# Nanobody substitutions against a Streptomyces DUF4232 protein

The target, a DUF4232 domain-containing protein from Streptomyces himalayensis: MGLRAQTVTLTNCGKQPYRLNGYPSVRVLDENGKVMDGVKAVQGTDSIPMAPPEDAEPGPLILDPGESAQTNLVWRSGAQAGTYLRIAPAAGDEPVTVRVADPLDIGPEGELGATAWHMAEDETAPARPMTAAPTEGAAARR

The starting binder, a 114-residue nanobody: QVQLVESGGGLVQAGGSLRLSCAASGSTRNIFLMGWYRQAPGKQRELVAAIWRGGSTYYADSVKGRFTLSRDNAKNTVYLQMNSLKPEDTAVYYCNVNANREYWGQGTQVTVSS

Backbone model:
Amino acid sequence: MGLRAQTVTLTNCGKQPYRLNGYPSVRVLDENGKVMDGVKAVQGTDSIPMAPPEDAEPGPLILDPGESAQTNLVWRSGAQAGTYLRIAPAAGDEPVTVRVADPLDIGPEGELGATAWHMAEDETAPARPMTAAPTEGAAARR
Amino acid sequence: QVQLVESGGGLVQAGGSLRLSCAASGSTRNIFLMGWYRQAPGKQRELVAAIWRGGSTYYADSVKGRFTLSRDNAKNTVYLQMNSLKPEDTAVYYCNVNANREYWGQGTQVTVSS
């Protein structure tokens, strides 16, 4: 009956700036790698019961080589067990399949909200205000 | 690893107020969602309030207008101000934090007497 959340990180491992805009395209796969038809991703958290509205606003980001962006997945807990994500930077882009860090225990409504892409923060840094990673110009400079 | 320290629970008369605190320490940089759940005897645990790092909040209908959730990002601490308390608010209140994974406090008892 709880609210669940997990982060997905996209890193530009290429040699050129990579443009992101808006929301990821996400499908959830079971332990056998089959798409879970009872689960669908939605943009943002508005349709996820009891979830606060997302902080991130959709908009363009530029990832230089080595930089990362994140989306936060939010769902209501339940019995639908997801093991993999098929995820793309945007609808129409080539997806990749990744194993989730912890199994997704998705509720019977089957909705998984994804926040808009936002610049990743360094996890090893000391606790800081929300400006620990300078976001105001980094993604837009290039 | 994240460690949570809860405080502020206790016994209070109906109509009174309490303020719960939950301080997170350890690997706290990626905490993006903090909040409170409660569980009354014989009932399922329910979400009371949640707050994103940027301040956007959710409140259960049963507490709207009476409870206020706030966070101090510099201290990685979330506060639940509980006003106009009712006997039906009696429960164990659990801090919940989402970062690289989900973390739970050990719970603090709130008892509201008639």
């Amino acid at each position: 009956m709880g609210l669940r959340a997990q982060t997905v990180t996209l890193t530009n491992c290429g040699k050129q700036p990579y443009r992101l805009n808006g929301y990821p395209s996400v499908r959830v796969l079971d332990e056998n790698g089959k798409v879970m038809d009872g689960v669908k991703a939605v943009q943002g958290t508005d349709s996820i019961p009891m979830a606060p509205p997302e902080d991130a606003e959709p908009g363009p980001l530029i990832l230089d080589p080595g930089e990362s962006a994140q989306t936060n997945l939010v769902w209501r807990s339940g019995a639908q067990a997801g093991t993999y994500l098929r995820i793309a930077p945007a609808a129409g882009d080539e997806p990749v399949t990744v194993r989730v860090a912890d199994p997704l225990d998705i509720g019977p409504e089957g909705e998984l909200g994804a926040t808009a892409w936002h610049m990743a923060e360094d996890e090893t840094a000391p606790a800081r205000p929300m400006t620990a990673a300078p976001t105001e110009g980094a993604a837009a400079r290039r | 690893q994240v460690q949570l320290v809860e405080s502020g629970g206790g016994l209070v008369q109906a109509g009174g107020s309490l303020r719960l605190s939950c301080a997170a320490s350890g690997s706290t940089r990626n905490i993006f969602l903090m909040g409170w759940y409660r569980q009354a005897p014989g009932k399922q645990r329910e979400l009371v309030a949640a707050i994103w790092r940027g301040g956007s909040t959710y409140y259960a209908d049963s507490v709207k207008g009476r409870f206020t959730l706030s966070r101090d990002n510099a201290k990685n601490t979330v506060y639940l101000q509980m006003n106009s308390l009712k006997p039906e608010d009696t429960a164990v209140y659990y801090c919940n934090v989402n970062a690289n994974r989900e973390y739970w406090g050990q719970g603090t008892q709130v008892t509201v007497s008639s």

The site combined strands, including target residues Leu3 to Thr7, Asn72 and Val74, with loops, notably target Met50 to Asp55 and Glu121. The starting nanobody met the first strand with framework Tyr37 and CDR3, and laid CDR2 along the Met50 loop, where its Trp52 packed and hydrogen-bonded to the backbone.

All structures and binding effects here came from computation, not experiment. Numbering is sequential along each chain, without an antibody scheme. Every substitution was made in the binder, and each mutant was compared with the template, the best design up to that point.

## 1. G55N

With G55N, predicted binding came out about equal to the template's. This CDR2 position only grazed target Asp55, whether it held glycine or asparagine, so the added amide apparently had little to do. Binder Phe32 picked up a contact with target Gln6, but the starting design remained the template.

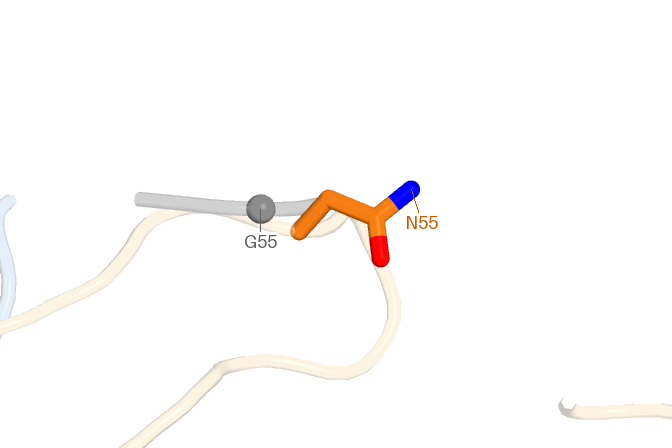
G55N, with the old residue gray and the new orange; target residues, blue in these close-ups, were too distant to be drawn here. Throughout, dashed lines are the polar contacts of just the one model drawn; the text counts only contacts that most of the models share.

## 2. F32K + E102N

In the F32K + E102N mutant, modelled recognition of the target was poorer than in the template. Phe32 in CDR1 had packed against target Ala5 and Asn72, and Glu102 in CDR3 had formed a salt bridge with target Arg4. The mutant could not be placed reliably. Losing either the ring or the negative charge could have been responsible.

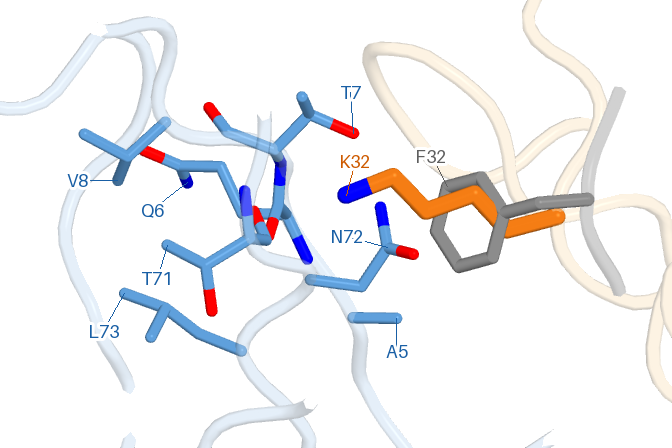
F32K laid onto the template's pose, near target Ala5, Thr7 and Asn72.

## 3. I51T + R53Y

I51T + R53Y was predicted to be a large improvement on the template. In CDR2, residue 51 stayed at the fringe of target Pro52, while Tyr53 kept arginine's packing on target Glu121 without the salt bridge. Binder Leu33 gained hydrophobic contact with target Leu3 and Ala5, and Phe32 moved from target Asn72 to Thr7. Binder Ala50 and Trp52 lost some loop packing.

Better seating on the strand may have helped, though neither substitution could be credited alone. This mutant became the template.

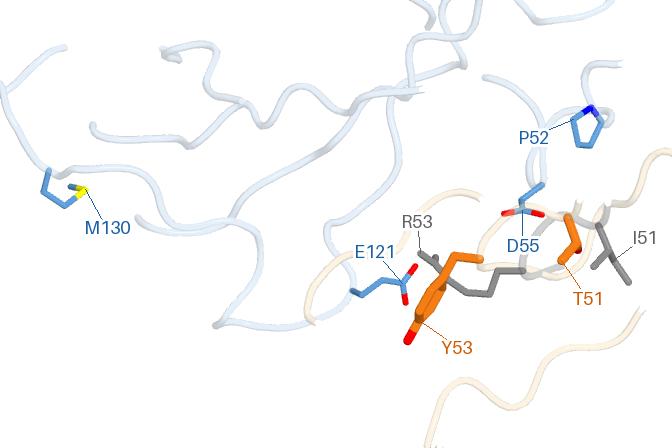
R53Y and I51T with target Pro52, Asp55 and Glu121.

## 4. L33I + E102R

For L33I + E102R, computed binding was much weaker than the template's, and no dependable pose emerged. Leu33 in CDR1 had linked target Leu3 and Ala5 on the strand to Pro52 on the loop, and isoleucine's earlier branching may have fitted poorly there. Arg102 also replaced the acidic partner of target Arg4 with a like charge, a plausible source of repulsion.

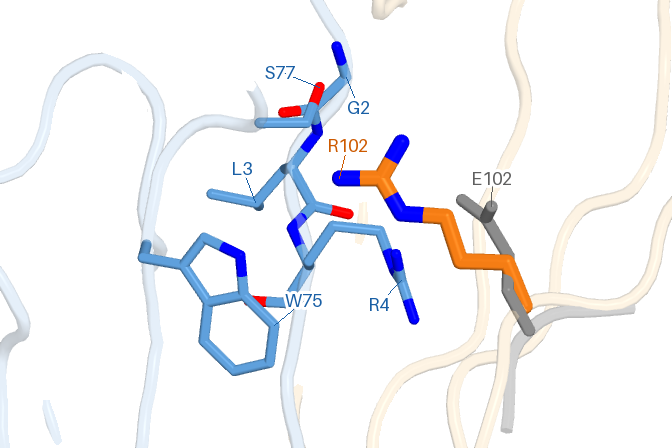
E102R laid onto the template's pose, beside target Leu3 and Arg4.

## 5. G54H

The predicted effect of G54H was a sharp weakening of binding. Gly54 in CDR2 had hydrogen-bonded through its backbone to target Asp55, and the histidine mutant had no trustworthy pose. The ring may have been too bulky, or the loop may have needed a backbone conformation that glycine adopts most easily.

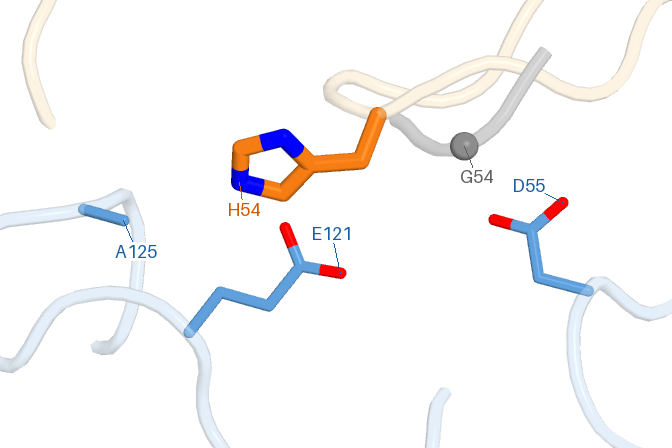
G54H near target Asp55, Glu121 and Ala125.

## 6. A50L + S56L

With A50L + S56L, predicted binding came out far below the template's. Both positions lay in CDR2. Ala50 had brushed target Leu3 and Pro52, while Ser56 had packed on target Pro53 and Asp55 and hydrogen-bonded to Glu54's backbone and to Asp55. The complex could not be modelled with confidence, perhaps because one or both leucines crowded the target loop.

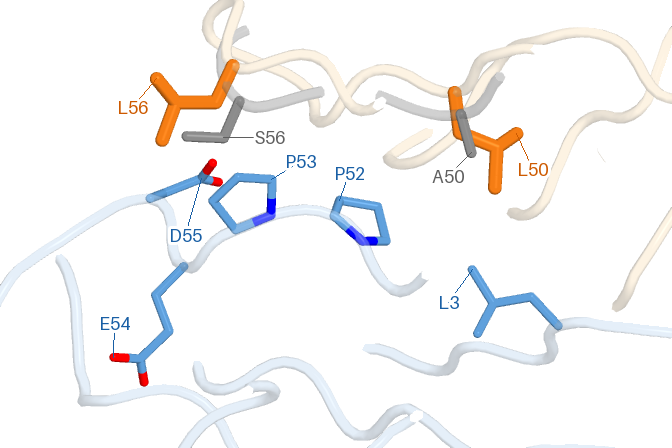
S56L and A50L with target Leu3 and Pro52 to Asp55.

## 7. G54S

In the G54S mutant, modelled recognition was much poorer than in the template. Even this small side chain left no reliable pose in place of the one where Gly54's backbone bonded to target Asp55. Together with the histidine result, this suggested that the position needed glycine's flexibility or its lack of a side chain.

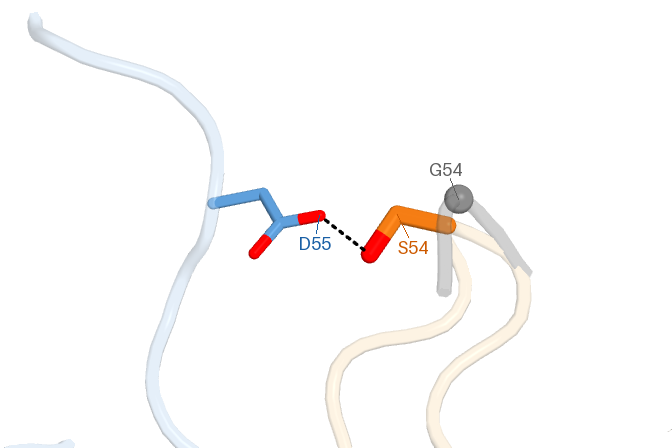
G54S beside target Asp55.

## 8. S56Y + N98R

S56Y + N98R was a large predicted regression from the template, with no convincing placement on the target. Tyrosine added a ring where Ser56 had nestled against target Pro53 to Asp55. In CDR3, Asn98 had packed on target Arg4 and Ala5, hydrogen-bonding to the former and to the latter's backbone. Arginine brought extra length and positive charge to that spot, so either substitution could have disrupted the fit.

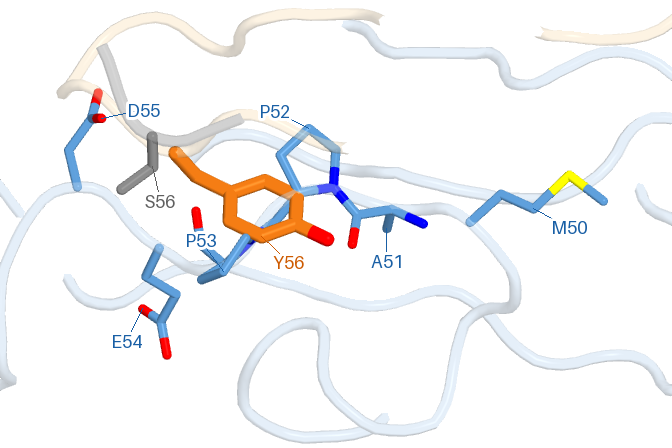
S56Y laid onto the template's pose, along target Met50 to Asp55.

## 9. R29A + Y58F + E102I

For R29A + Y58F + E102I, computed binding was much weaker than the template's. Arg29 in CDR1 had only skimmed target Thr124 to Ala127, and alanine made no lasting contact. Phe58 in CDR2 preserved tyrosine's packing on target Met50 and Pro52.

Ile102 still touched target Arg4 but could not form the salt bridge. Binder Asn98 also lost its hold on that arginine, and Leu33 left target Ala5. The loosened grip on the strand was the likeliest cause, although no substitution was isolated.

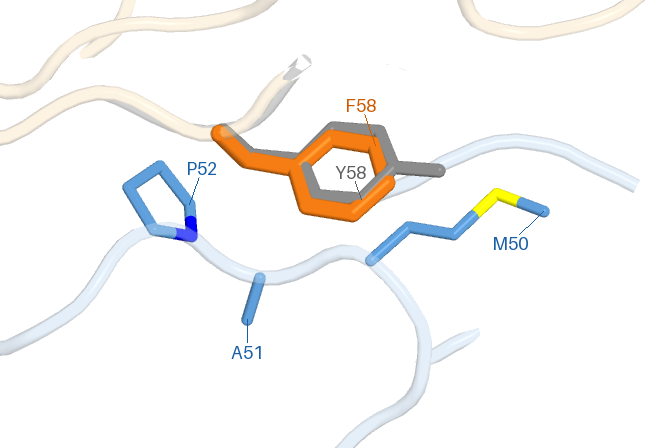
Y58F with target Met50, Ala51 and Pro52.

## 10. L33I + G55R

L33I + G55R was expected to make binding much weaker. In place of Gly55's backbone hydrogen bond to target Asp55, arginine formed a salt bridge with it, hydrogen-bonded to target His118 and packed on Glu121. However, the pose shifted. Ile33 kept only target Pro52, and binder Tyr37 swapped its hydrogen bond from the backbone of target Leu3 to that of Met50. The new polar contacts apparently did not make up for leaving the strand.

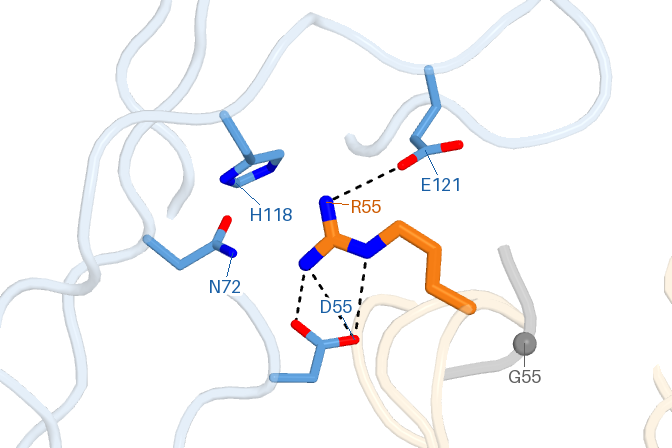
G55R, with the old binder laid onto the new pose, near target Asp55, His118 and Glu121.

## 11. F32W + G55P

With F32W + G55P, predicted binding came out far weaker than the template's, and the pose was uncertain. Tryptophan enlarged the ring that had rested on target Thr7. Proline stiffened CDR2 and removed the backbone NH at a position that had hydrogen-bonded to target Asp55. Either could have explained the loss.

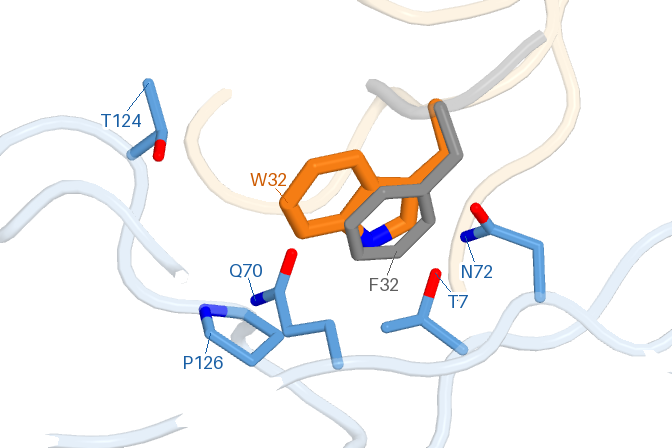
F32W near target Thr7, Gln70 and Asn72.

## 12. Y53F

In the Y53F mutant, modelled recognition was much poorer than in the template. Phenylalanine packed on target Glu121 just as tyrosine had, so the contacts did not explain the drop. Only the hydroxyl was missing, which hinted that these acidic surroundings suited a side chain with a polar end.

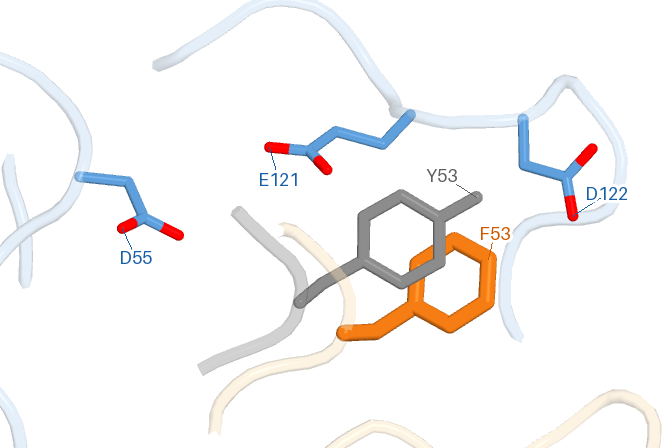
Y53F with target Asp55, Glu121 and Asp122.

## 13. S56R

S56R was a large predicted regression from the template. Arginine might have seemed a match for target Glu54 and Asp55, but the mutant had no credible pose. Serine had sat close enough to bond to the loop's backbone, and a long side chain probably could not be accommodated, whatever its charge.

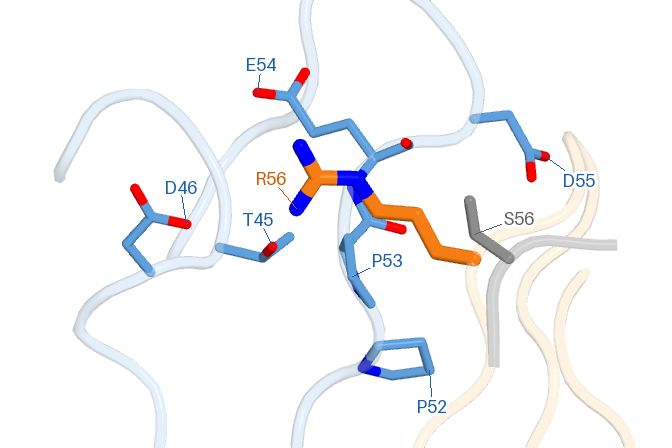
S56R laid onto the template's pose, near target Asp46 and Pro52 to Asp55.

## 14. L33Q + Y53F + S56K

For L33Q + Y53F + S56K, computed binding was much weaker than the template's, again without a reliable pose. Glutamine put a polar amide against target Leu3, Ala5 and Pro52, and lysine put another long chain where Ser56 had met the target loop. Y53F, facing target Glu121, had already been costly alone, so the shares of the other two were unknown.

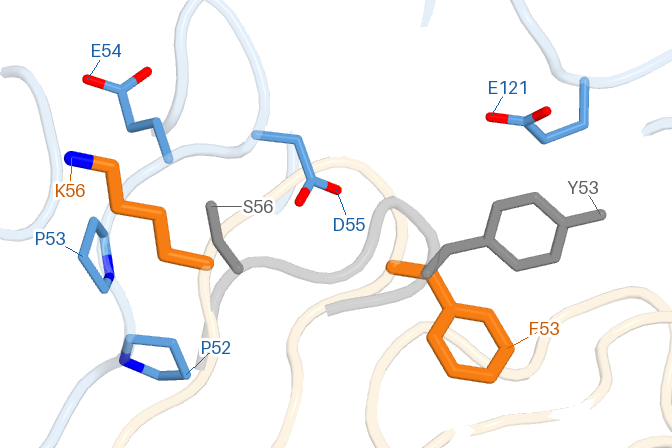
S56K and Y53F laid onto the template's pose, with target Pro52 to Asp55 and Glu121.

## 15. F32V + Y53R + S56A

The predicted effect of F32V + Y53R + S56A was stronger binding. Val32 packed on target Ala5, Gln6 and Asn72 instead of Thr7, and binder Asn100 gained a backbone hydrogen bond to target Gln6. The restored Arg53 gave up tyrosine's packing on target Glu121 and only grazed Asp55.

Ala56 lost serine's bond to target Glu54 but kept the packing on Pro53 and Asp55 and the backbone bond to Asp55. Small size therefore seemed more important there than the hydroxyl. The gain could not be assigned to one substitution, and all three entered the template.

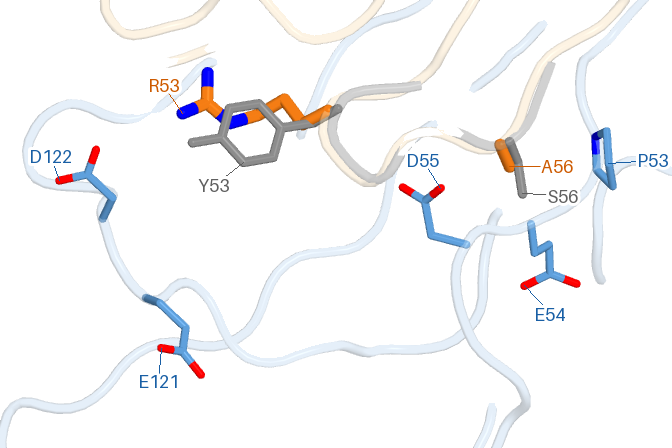
S56A and Y53R with target Pro53 to Asp55, Glu121 and Asp122.

## 16. R53H + G55Q + Y58N

With R53H + G55Q + Y58N, predicted binding came out about level with the template's. His53 packed on and hydrogen-bonded to target Asp55, which arginine had hardly reached, but binder residues 54 and 55 lost their backbone bonds to it. Asn58 kept tyrosine's contact with target Met50 and traded Pro52 packing for a hydrogen bond to the backbone of target Ala51. Gains and losses may have cancelled, and the template stood.

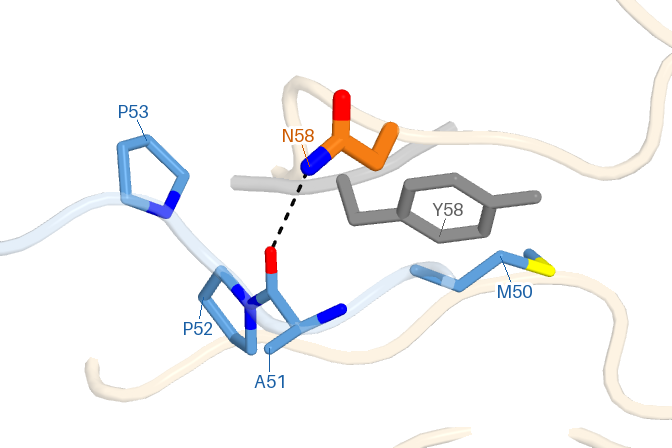
Y58N with target Met50 to Pro53.

## 17. L33V + A99S

In the L33V + A99S mutant, modelled recognition was far poorer than in the template. The shorter Val33 lost target Leu3 and scarcely reached Ala5 and Pro52. Ser99 in CDR3 made a backbone-to-backbone hydrogen bond with target Ala5, which alanine had only brushed, but the pose shifted and binder Tyr37 and Leu47 came away from target Leu3. As in the tenth mutant, replacing Leu33 coincided with Tyr37 losing its original hold, suggesting that leucine helped seat the binder.

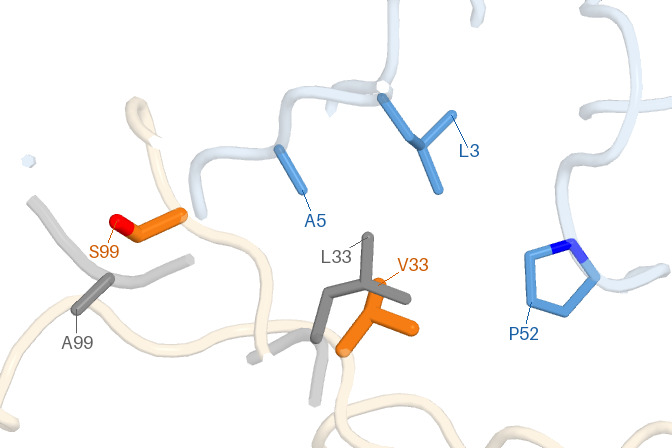
L33V and A99S with target Leu3, Ala5 and Pro52.

## 18. Y58N

Y58N alone was a predicted improvement on the template. Asparagine retained tyrosine's packing on target Met50 and Pro52 and added the hydrogen bond to the backbone of target Ala51. Binder Ala50 and framework Ala60 gained packing on target Pro52 and Met50, respectively, although contacts with target Gln6 and between binder Trp52 and target Asp55 lapsed.

The compact amide probably allowed a closer approach to the loop. The result also suggested that R53H and G55Q had together offset this benefit earlier. Y58N was kept.

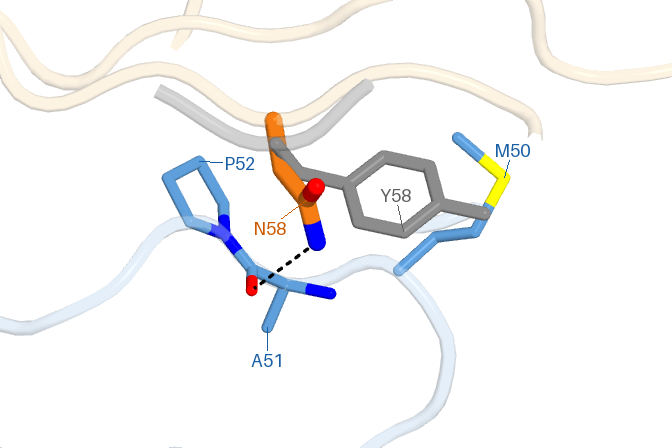
Y58N beside target Met50, Ala51 and Pro52.

## The final design

The best design overall was the last mutant: QVQLVESGGGLVQAGGSLRLSCAASGSTRNIVLMGWYRQAPGKQRELVAATWRGGATNYADSVKGRFTLSRDNAKNTVYLQMNSLKPEDTAVYYCNVNANREYWGQGTQVTVSS

It differed from the start by F32V + I51T + S56A + Y58N, with position 53 back at arginine and again salt-bridged to target Glu121. Its interface was modelled with confidence, and its predicted binding was far stronger than the starting nanobody's.

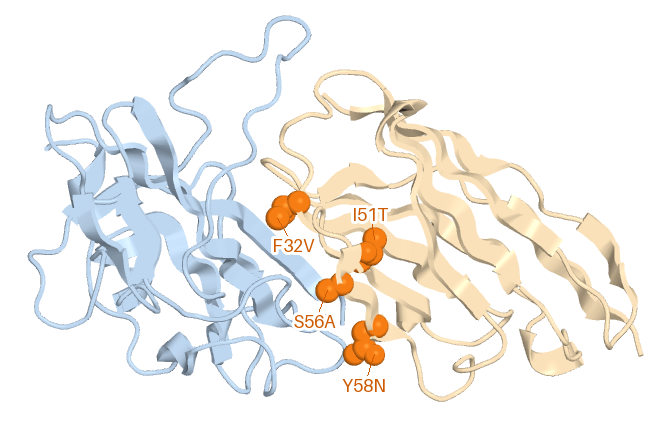
The final complex, with the target pale blue, the binder pale orange and side chains that differ from the start as orange spheres.

## What the target wanted from a binder

The predictions favored holding the target's first strand and its Met50 to Asp55 loop together. Binder Leu33 and Trp52 spanned both with hydrophobic surface, while Tyr37 and Leu47 anchored target Leu3. Asn98 supplied hydrogen bonds along the strand, and Glu102 a negative charge for target Arg4. Every mutant replacing Leu33, Asn98 or Glu102 fared worse, though always alongside other substitutions. Trp52, Tyr37 and Leu47 were never varied.

Along the loop, the models favored compact binder residues: glycine at 54, alanine or serine at 56, and asparagine at 58 to reach the target backbone. Valine sufficed at 32. Position 53 accepted arginine or tyrosine, both with polar ends, whereas phenylalanine did badly.

The predictions argued against side chains at binder position 54, bulk at 56, and positive charge facing target Arg4. New polar contacts did not pay off when they came with a shift away from target Leu3.